Side-chain requirements of a helical minibinder against RaiA

A helical surface that mixes hydrophobic side chains with charged ones poses a double problem: a binder has to cover the nonpolar patches while leaving the neighbouring charges paired or in water. The site examined here, on the ribosome-associated translation inhibitor RaiA from Planctomycetota, was of this kind. No design was made or assayed; all structures and binding effects were computed.

Target sequence, possibly one domain of the protein: MEIVITAIHSEISSSVKSYARDKVSRLDKYFDKAKKTNVNIHAEPGNYDVELICNANHHTFTVNVHTKESVQEAIDLAVDKMSTQLKRSKGKLKGHKGKERRKKLAKDIKRVTQRLQKLEMVARKLEKEVGDDGFFNKYEEFFEAADEAK

Starting binder, 68 residues in three helices: NLARVKRYADILMREAEKSPEGRLALLIFSRKVAQRFIELLESGDIDDDDSEEMFELLDRAIEILRRQ

A model of the two together, with the target as the first chain:
């Protein structure tokens, strides 16, 4: 995703630009084909405004936030609001096109199955039998955690 | 929660470098994690961030196990 950070009627430090880039980059997880996010920042003591404009798959998502606390808080709030909009939009797209949801699930299942196959190949090379009672007691807590992951 | 799984995976990855028993434990653990991961994907009980962490965990374990 391309991230463009612009200062509006003010100058912003490189540390603020880095902070914004880091936080906005986290939005990548909600986009399949996000192209560009524009980050417009106005920062002066007591008045911090952040606008995010995200273009993805023929949709434009816009958020605006204002705070008196800090530019970092304004960035955090803007990213949180955008995340909420993107989650809601993604849910609507999934309901409208369940085929894409099934495709993603099938892809992820295939990815996990490939890893499981690699583990089975390693098992054959190790040529060890499972079944030592003392061995399983030592690692029982670990195996239970794996089985019960939520 | 996945925090326990990640913590225990880190321990077992160290154990795998120390002994054949540790390697077998990491193998068994990783297979159980992969099987559970499929269940979580099918039920929708795992988000994308946690999914990528699970993939990374499995890839690290496989790399360690294949180096022997």
């Amino acid at each position: 995703m391309e991230i463009v950070i612009t200062a509006i009627h003010s100058e912003i430090s490189s540390s603020v630009k880095s902070y914004a880039r880091d936080k906005v980059s986290r939005l990548d997880k909600y986009f399949d084909k996000a192209k560009k996010t524009n980050v417009n920042i106005h920062a002066e003591p007591g008045n911090y405004d952040v606008e995010l404009i995200c273009n993805a798959n023929h949709h434009t998502f816009t958020v605006n936030v204002h705070t008196k606390e800090s530019v970092q808080e304004a960035i955090d709030l803007a990213v949180d609001k955008m995340s909420t909009q993107l989650k809601r939009s993604k849910g609507k797209l999934k309901g409208h096109k369940g085929k894409e949801r099934r495709k993603k699930l099938a892809k992820d299942i295939k990815r996990v199955t490939q890893r499981l196959q690699k583990l089975e190949m390693v098992a054959r090379k190790l040529e060890k039998e499972v079944g030592d009672d003392g061995f399983f007691n030592k690692y029982e807590e670990f195996f239970e955690a794996a089985d019960e992951a939520k | 929660n996945l925090a326990r799984v990640k913590r225990y995976a880190d321990i077992l990855m160290r154990e795998a470098e120390k002994s054949p028993e540790g390697r077998l434990a990491l193998l068994i653990f990783s297979r159980k994690v992969a099987q559970r991961f499929i269940e979580l994907l099918e039920s929708g009980d795992i988000d994308d961030d946690d999914s990528e962490e699970m993939f990374e965990l499995l890839d690290r374990a496989i790399e360690i196990l294949r180096r022997q």

Each variant was built on the template, meaning the best design up to that point, and ranked against it. All mutations were in the binder. They always came in groups, so any assignment of cause to one of them is an inference.

Lys32Arg + Ala34Gly + Met54Arg ranked higher than the starting design and became the template. In helix 3, Met54 had made no lasting contact, whereas arginine formed a salt bridge to target Glu148. In helix 2, Arg32 preserved the lysine's packing on target Phe143 and its bridge to Asp147, and Gly34, like the alanine, only grazed target Val112 and Leu116. Added positive charge near the target's acidic C-terminal stretch plausibly outweighed some packing lost elsewhere.

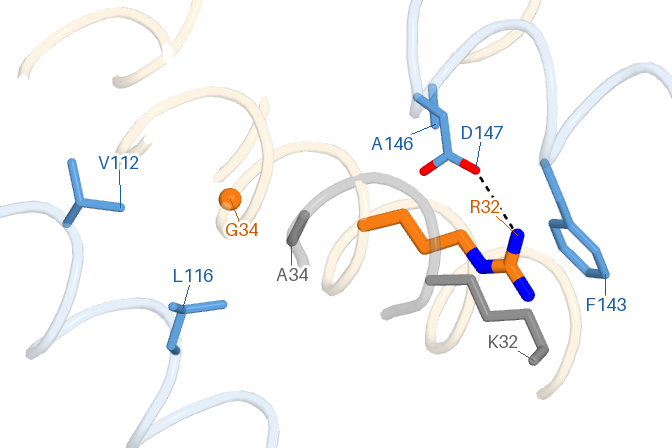
Lys32Arg and Ala34Gly are shown with old side chains in gray, new ones in orange, and target Val112, Leu116, Phe143 and Asp147 in blue. Throughout, dashed lines are the polar contacts of just the one model drawn; only those that persist from model to model count as bonds in the text.

Arg54Lys + Leu58Tyr ranked far lower and was discarded. Lys54 exchanged the bridge to target Glu148 for a hydrogen bond to the backbone of Lys150, and binder Val5 and Arg36 also left Glu148. In helix 3, Tyr58 touched target Leu119 as well as Arg115. The lost ion pair, or a hydroxyl placed in nonpolar surroundings, may have cost more than this packing returned.

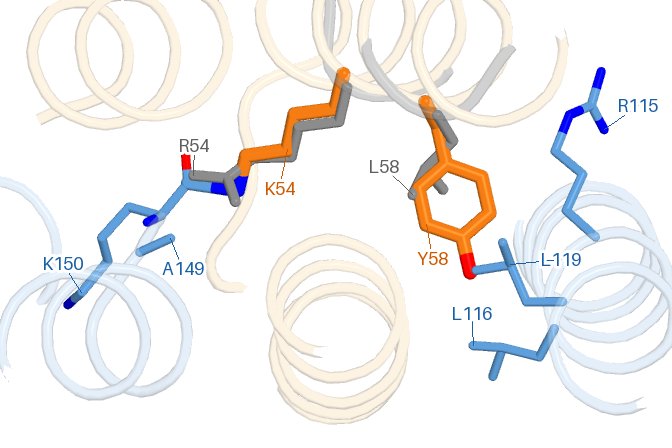
Leu58Tyr and Arg54Lys are shown with target Arg115, Leu119, Ala149 and Lys150, the old binder laid onto the new pose.

Glu15Thr + Arg32Gln was predicted to be harmless but brought no gain, so the template stayed. Position 15, in helix 1, only brushed target Tyr139 with either side chain. Gln32 still lay against target Phe143 but gave up the bridge to Asp147. That ion pair seemed dispensable, although a new hydrogen bond from binder Glu21 to target Tyr139 may have compensated.

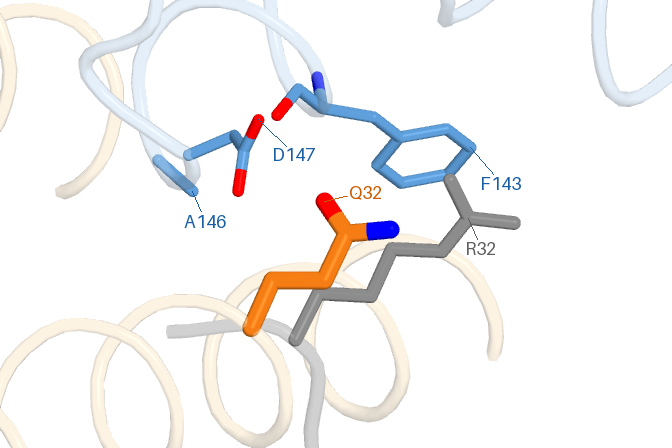
Arg32Gln is shown beside target Phe143, Ala146 and Asp147.

With Leu27Asp + Val33Met + Phe55Tyr, the modelled interaction got much weaker, and the variant was dropped. The binder adopted a different pose, in which Tyr55 met target Leu93 instead of the phenylalanine's partners Arg111, Val112 and Arg115. In helix 2, Asp27 kept target Leu119 but lost Ala123, while Met33 reached target Ala149 in addition to Ala146. A carboxylate on a hydrophobic patch was a likely liability, though the rearrangement obscured individual effects.

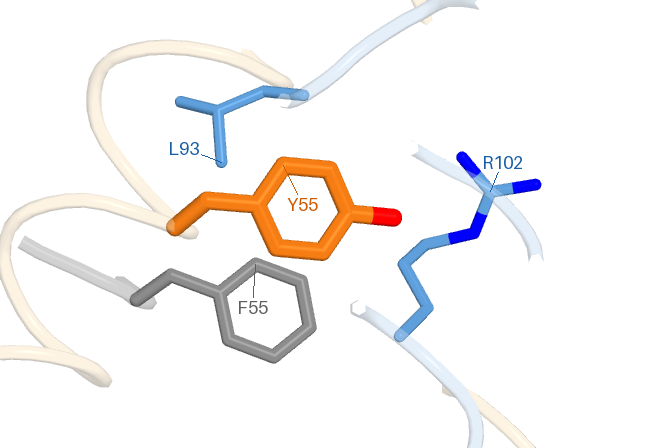
Phe55Tyr is shown with target Leu93 and Arg102, the old binder laid onto the new pose.

Glu52Gln + Phe55His ranked lower and was not kept. Neutralizing position 52 in helix 3 removed its salt bridge to target Arg111. His55 stayed against target Arg111 and Arg115, hydrogen bonding to the latter, but no longer covered Val112. The smaller, more polar ring probably suited that nonpolar spot less well.

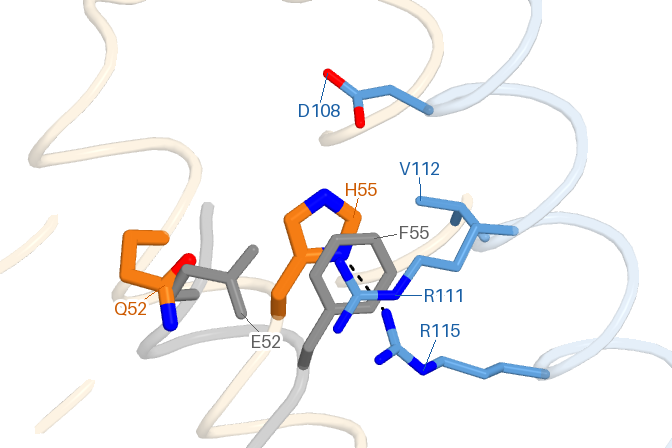
Phe55His and Glu52Gln appear with target Asp108, Arg111, Val112 and Arg115.

Asp48Gln + Asp49Glu, early in helix 3, left the ranking about level and the template unchanged. Gln48 replaced a salt bridge to target Lys104 with a hydrogen bond, and position 49 remained without a stable partner. The bridge from binder Glu52 to target Arg111 also disappeared, which suggested that the histidine had been the greater problem in the preceding variant.

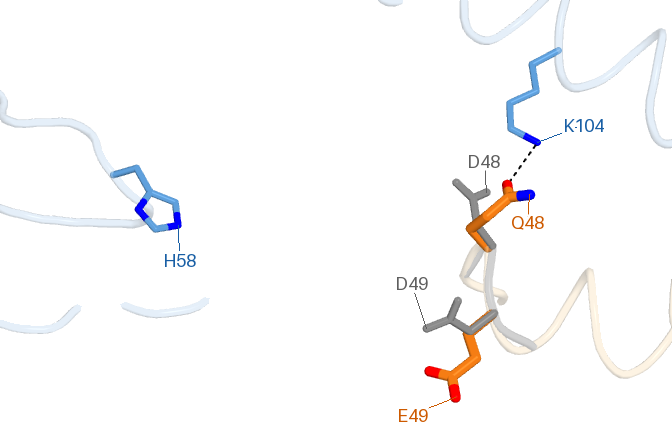
Asp48Gln and Asp49Glu appear with target His58 and Lys104.

Asp47Gln + Asp49Thr was predicted to be harmless and was not carried forward. Neither loop position 47 nor helical position 49 engaged the target steadily before or after, so their negative charges apparently mattered little.

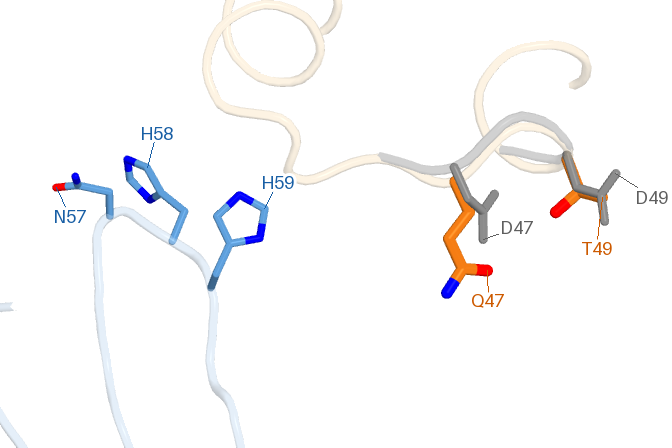
Asp47Gln and Asp49Thr are drawn with target Asn57, His58 and His59.

Leu41Met + Leu58Val was predicted to be harmful and was set aside. Leu41, in helix 2, had rested on target Asp108 and Ile109, and methionine extended this to Leu105 and Val112. Val58 retained the leucine's contact with target Arg115, but binder Val5 and Arg36 withdrew from target Glu148. Methionine's flexibility and valine's poor helix propensity were possible costs that the wider contact did not repay.

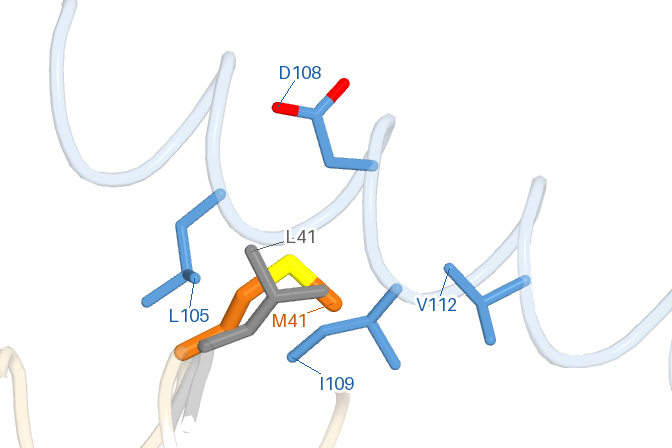
Leu41Met is drawn among target Leu105, Asp108, Ile109 and Val112.

Arg31Gln + Asp50Asn made the modelled interaction stronger, and both mutations entered the template. Arg31, in helix 2, had paired with target Glu120; glutamine instead settled against Leu119. In helix 3, Asp50 had lacked a partner, whereas Asn50 hydrogen bonded to the backbone of target Lys150. Binder Glu21 also gained a hydrogen bond to target Tyr139. An amide can donate hydrogen bonds where a carboxylate cannot, which may have suited position 50 to the acidic end of the target.

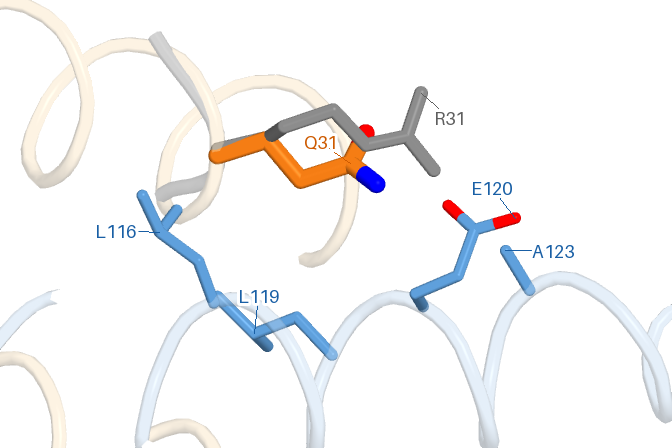
Arg31Gln is shown with target Leu116, Leu119, Glu120 and Ala123.

Gly34Ala + Ser43Ala + Arg54Phe ranked lower, leaving the template in place. Ala34 made fuller contact with target Leu116, and position 43 in helix 2 remained marginal. Arg54, which in this template hydrogen bonded to the backbone of target Ala149, gave way to a ring that merely leaned on that residue. Loss of this bond, and of the one from binder Glu21 to target Tyr139, could account for the decline.

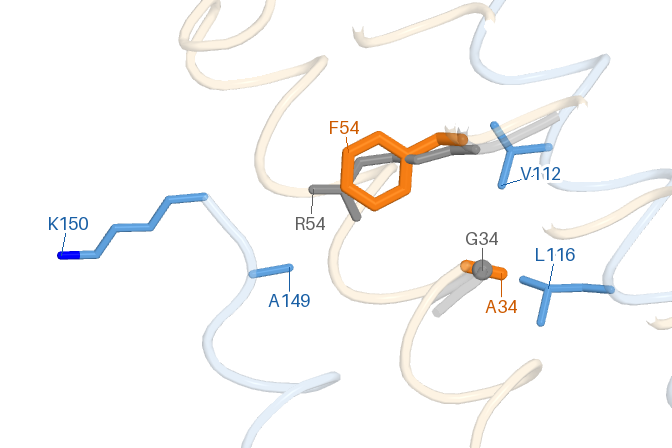
Gly34Ala and Arg54Phe are shown with target Val112, Leu116, Ala149 and Lys150.

The modelled interaction got weaker with Leu2Phe + Leu12Phe + Asp48Glu + Leu58Ile, which was rejected. Position 2 stayed off the target, and Ile58 still met target Arg115. In helix 1, Phe12 kept target Phe142 but traded Tyr139 for Phe143, while binder Tyr8 lost its hydrogen bond and packing with target Glu141. The larger ring may have displaced this helix. Glu48 also failed to maintain the bridge to target Lys104.

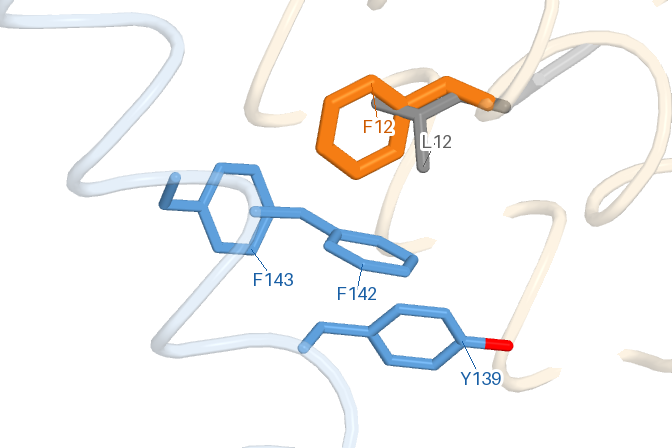
Leu12Phe is shown with target Tyr139, Phe142 and Phe143, the old binder laid onto the new pose.

Glu21Val + Phe29Tyr + Gln31Met + Phe37Val, all in helix 2, ranked far lower and was discarded. Val21 held on to target Phe135 but lacked the glutamate's salt bridge to Lys138 and hydrogen bond to Tyr139. The others kept their target partners: Phe142, Phe143 and Ala146 for Tyr29, Leu119 for Met31, and Val112 for Val37. Binder Phe55 shifted from target Arg115 toward Asp108. The lost polar bonds, a hydroxyl in the aromatic cluster and reduced bulk at position 37 could each have contributed.

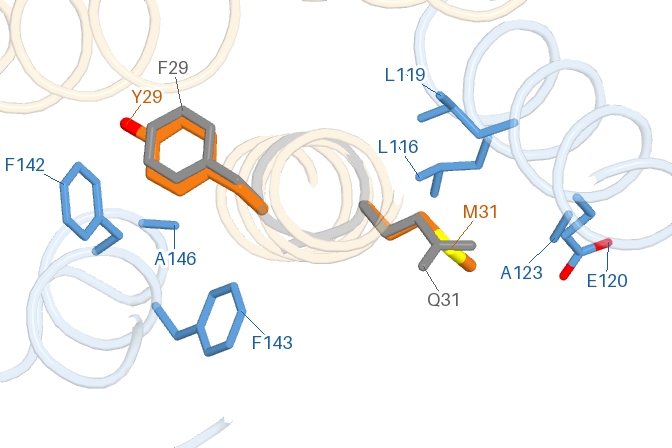
Phe29Tyr and Gln31Met appear with target Leu116, Leu119, Phe142, Phe143 and Ala146.

Arg32Met + Arg54Phe was predicted to be very harmful and was not kept. Met32 lay along target Phe143, Ala146 and Asp147 without the salt bridge, and Phe54 again forfeited the backbone bond to target Ala149. Binder Glu21 also came away from target Phe135 and Tyr139. Since glutamine had been tolerated at position 32, the missing bridge alone seemed insufficient; removing both arginines beside an acidic segment was a likelier cause.

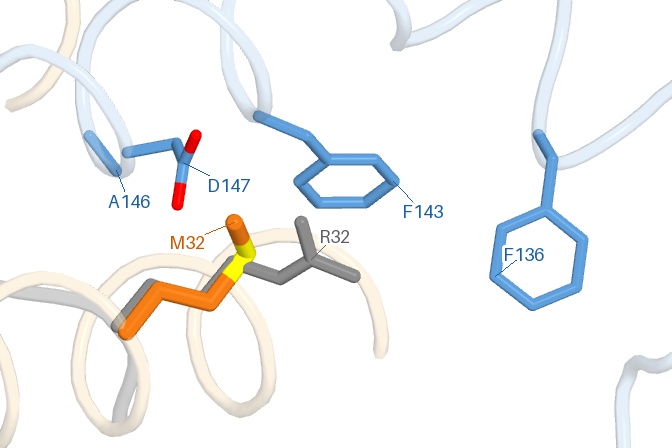
Arg32Met appears with target Phe136, Phe143, Ala146 and Asp147.

Leu27Val + Gly34Phe + Leu58Phe + Ile62Trp ranked higher and became the template. Where glycine had hardly reached the target, Phe34 covered its Val112, Arg115 and Leu116. Phe58 added target Leu119 to Arg115, and Val27 preserved the leucine's contacts with target Leu119, Val122 and Ala123. In helix 3, Trp62 kept target Lys118 and exchanged Arg115 and Leu119 for Val122, which binder Leu65 vacated. Together the rings probably filled space along this target helix, covering both hydrophobic residues and the aliphatic stems of basic ones.

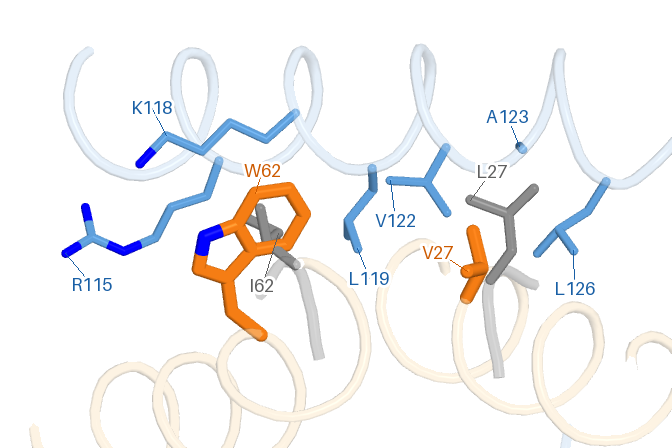
Leu27Val and Ile62Trp are drawn with target Arg115, Lys118, Leu119, Val122 and Ala123.

Leu24Arg + Val27Leu + Phe29Tyr + Phe55Asp greatly weakened the modelled interaction and was dropped. In helix 2, Arg24 left target Leu126 but gained a salt bridge to Asp132 and a backbone hydrogen bond to Gly131. Positions 27 and 29 kept their partners. Asp55 paired with target Arg115 at the expense of all the phenylalanine's packing, and binder Phe37 and Ile38 lost target Val112 and Ile109, respectively. New ion pairs appeared to be poor substitutes for hydrophobic cover.

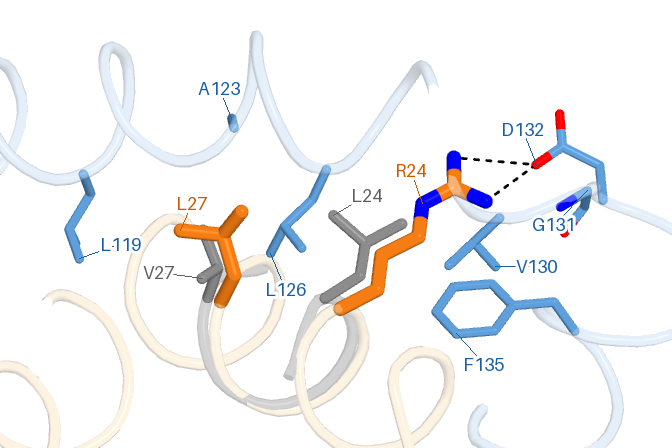
Leu24Arg and Val27Leu are drawn with target Leu119, Leu126, Gly131, Asp132 and Phe135.

Tyr8Arg + Val33Met + Asp45Glu + Gln68Glu ranked lower and was set aside. Arg8 touched target Phe142 but lost the tyrosine's hydrogen bond to Glu141 and its packing on Glu141 and Ala145, despite a charge complementary to that glutamate. Met33 only skimmed target Ala146, where valine had packed. In the loops, Glu45 lost the aspartate's bridge to target Lys150, and position 68 remained free. Several separate losses probably added up.

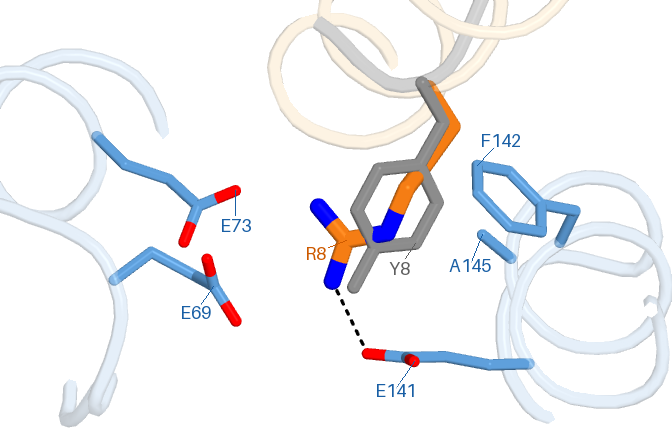
Tyr8Arg is shown with target Glu69, Glu73, Glu141, Phe142 and Ala145, the old binder laid onto the new pose.

Pro20Lys + Arg36Tyr + Arg54Gln + Phe58Tyr was predicted to be strongly harmful, so the template stood. In helix 2, Lys20 turned a marginal position into a salt bridge with target Glu129. Tyr36 moved from target Asp147 toward Lys150 while keeping a backbone bond to Ala149. Gln54 lost its hold on the target, and binder Phe29 left target Phe143. Tyr58 added a hydrogen bond to the backbone of target Arg115, but the new polar contacts apparently could not make up for the missing arginines.

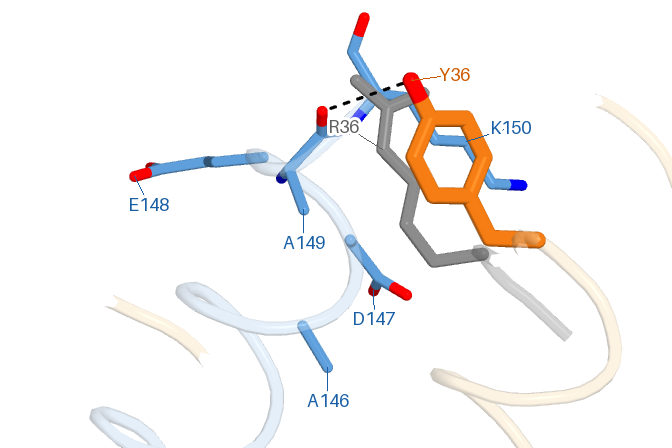
Arg36Tyr is shown beside target Ala146, Asp147, Glu148, Ala149 and Lys150.

Leu12Pro + Leu41Ile ranked far lower and was rejected. Pro12 kept target Phe142 but lost Tyr139, and the binder's N-terminal segment gave up its hydrogen bonds from Asn1 to target Lys150 and from Tyr8 to target Glu141. Proline, which lacks a backbone amide hydrogen, probably distorted helix 1. Ile41 also slipped from target Asp108 and Ile109 to Leu105.

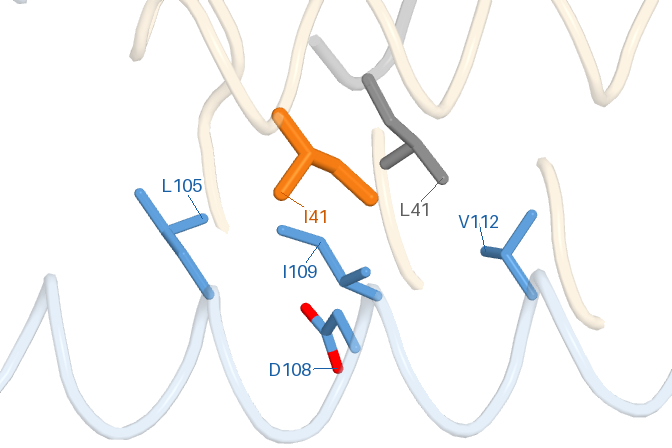
Leu41Ile is shown among target Leu105, Asp108, Ile109 and Val112.

The best design overall differed from the start by Leu27Val + Arg31Gln + Lys32Arg + Ala34Phe + Asp50Asn + Met54Arg + Leu58Phe + Ile62Trp. It ranked far higher than the starting binder, and its interface was predicted with confidence.

Final binder sequence: NLARVKRYADILMREAEKSPEGRLALVIFSQRVFQRFIELLESGDIDDDNSEERFELFDRAWEILRRQ

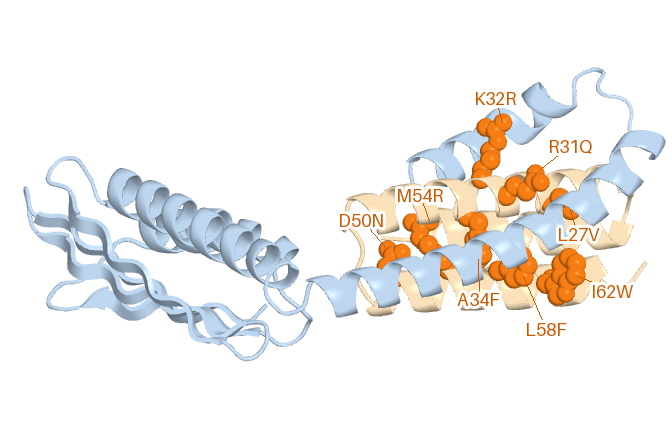
The whole final complex is shown with the target in pale blue, the binder in pale orange and side chains that differ from the start as orange spheres.

Along the target helix from Ile109 to Leu126, the predictions favored a continuous nonpolar binder face: phenylalanine at positions 34, 37, 55 and 58, tryptophan at 62, and aliphatic residues at 24, 27, 38 and 41, with neutral Gln31 alongside. The target's aromatic patch of Phe135, Tyr139, Phe142 and Phe143 was best met by binder Tyr8, Leu12, Ile28 and Phe29, with Glu21 pairing with target Lys138 at its edge. At the target's C terminus, the models preferred hydrogen-bond donors, namely binder Arg36, Asn50 and Arg54, with arginine or glutamine at 32. The binder's acidic residues at 47 to 49 tolerated neutral polar replacements.

The predictions argued against replacing binder Phe55 or Arg54, since every variant that did so ranked lower, although always alongside other mutations. With the same caveat, they disfavored charges at 24 or 27, tyrosine at 29 or 58, beta-branched residues at 58, methionine at 33 or 41, and proline within helix 1. Overall, they favored covering the target's hydrophobic surface first and adding polar bonds only where that packing was preserved.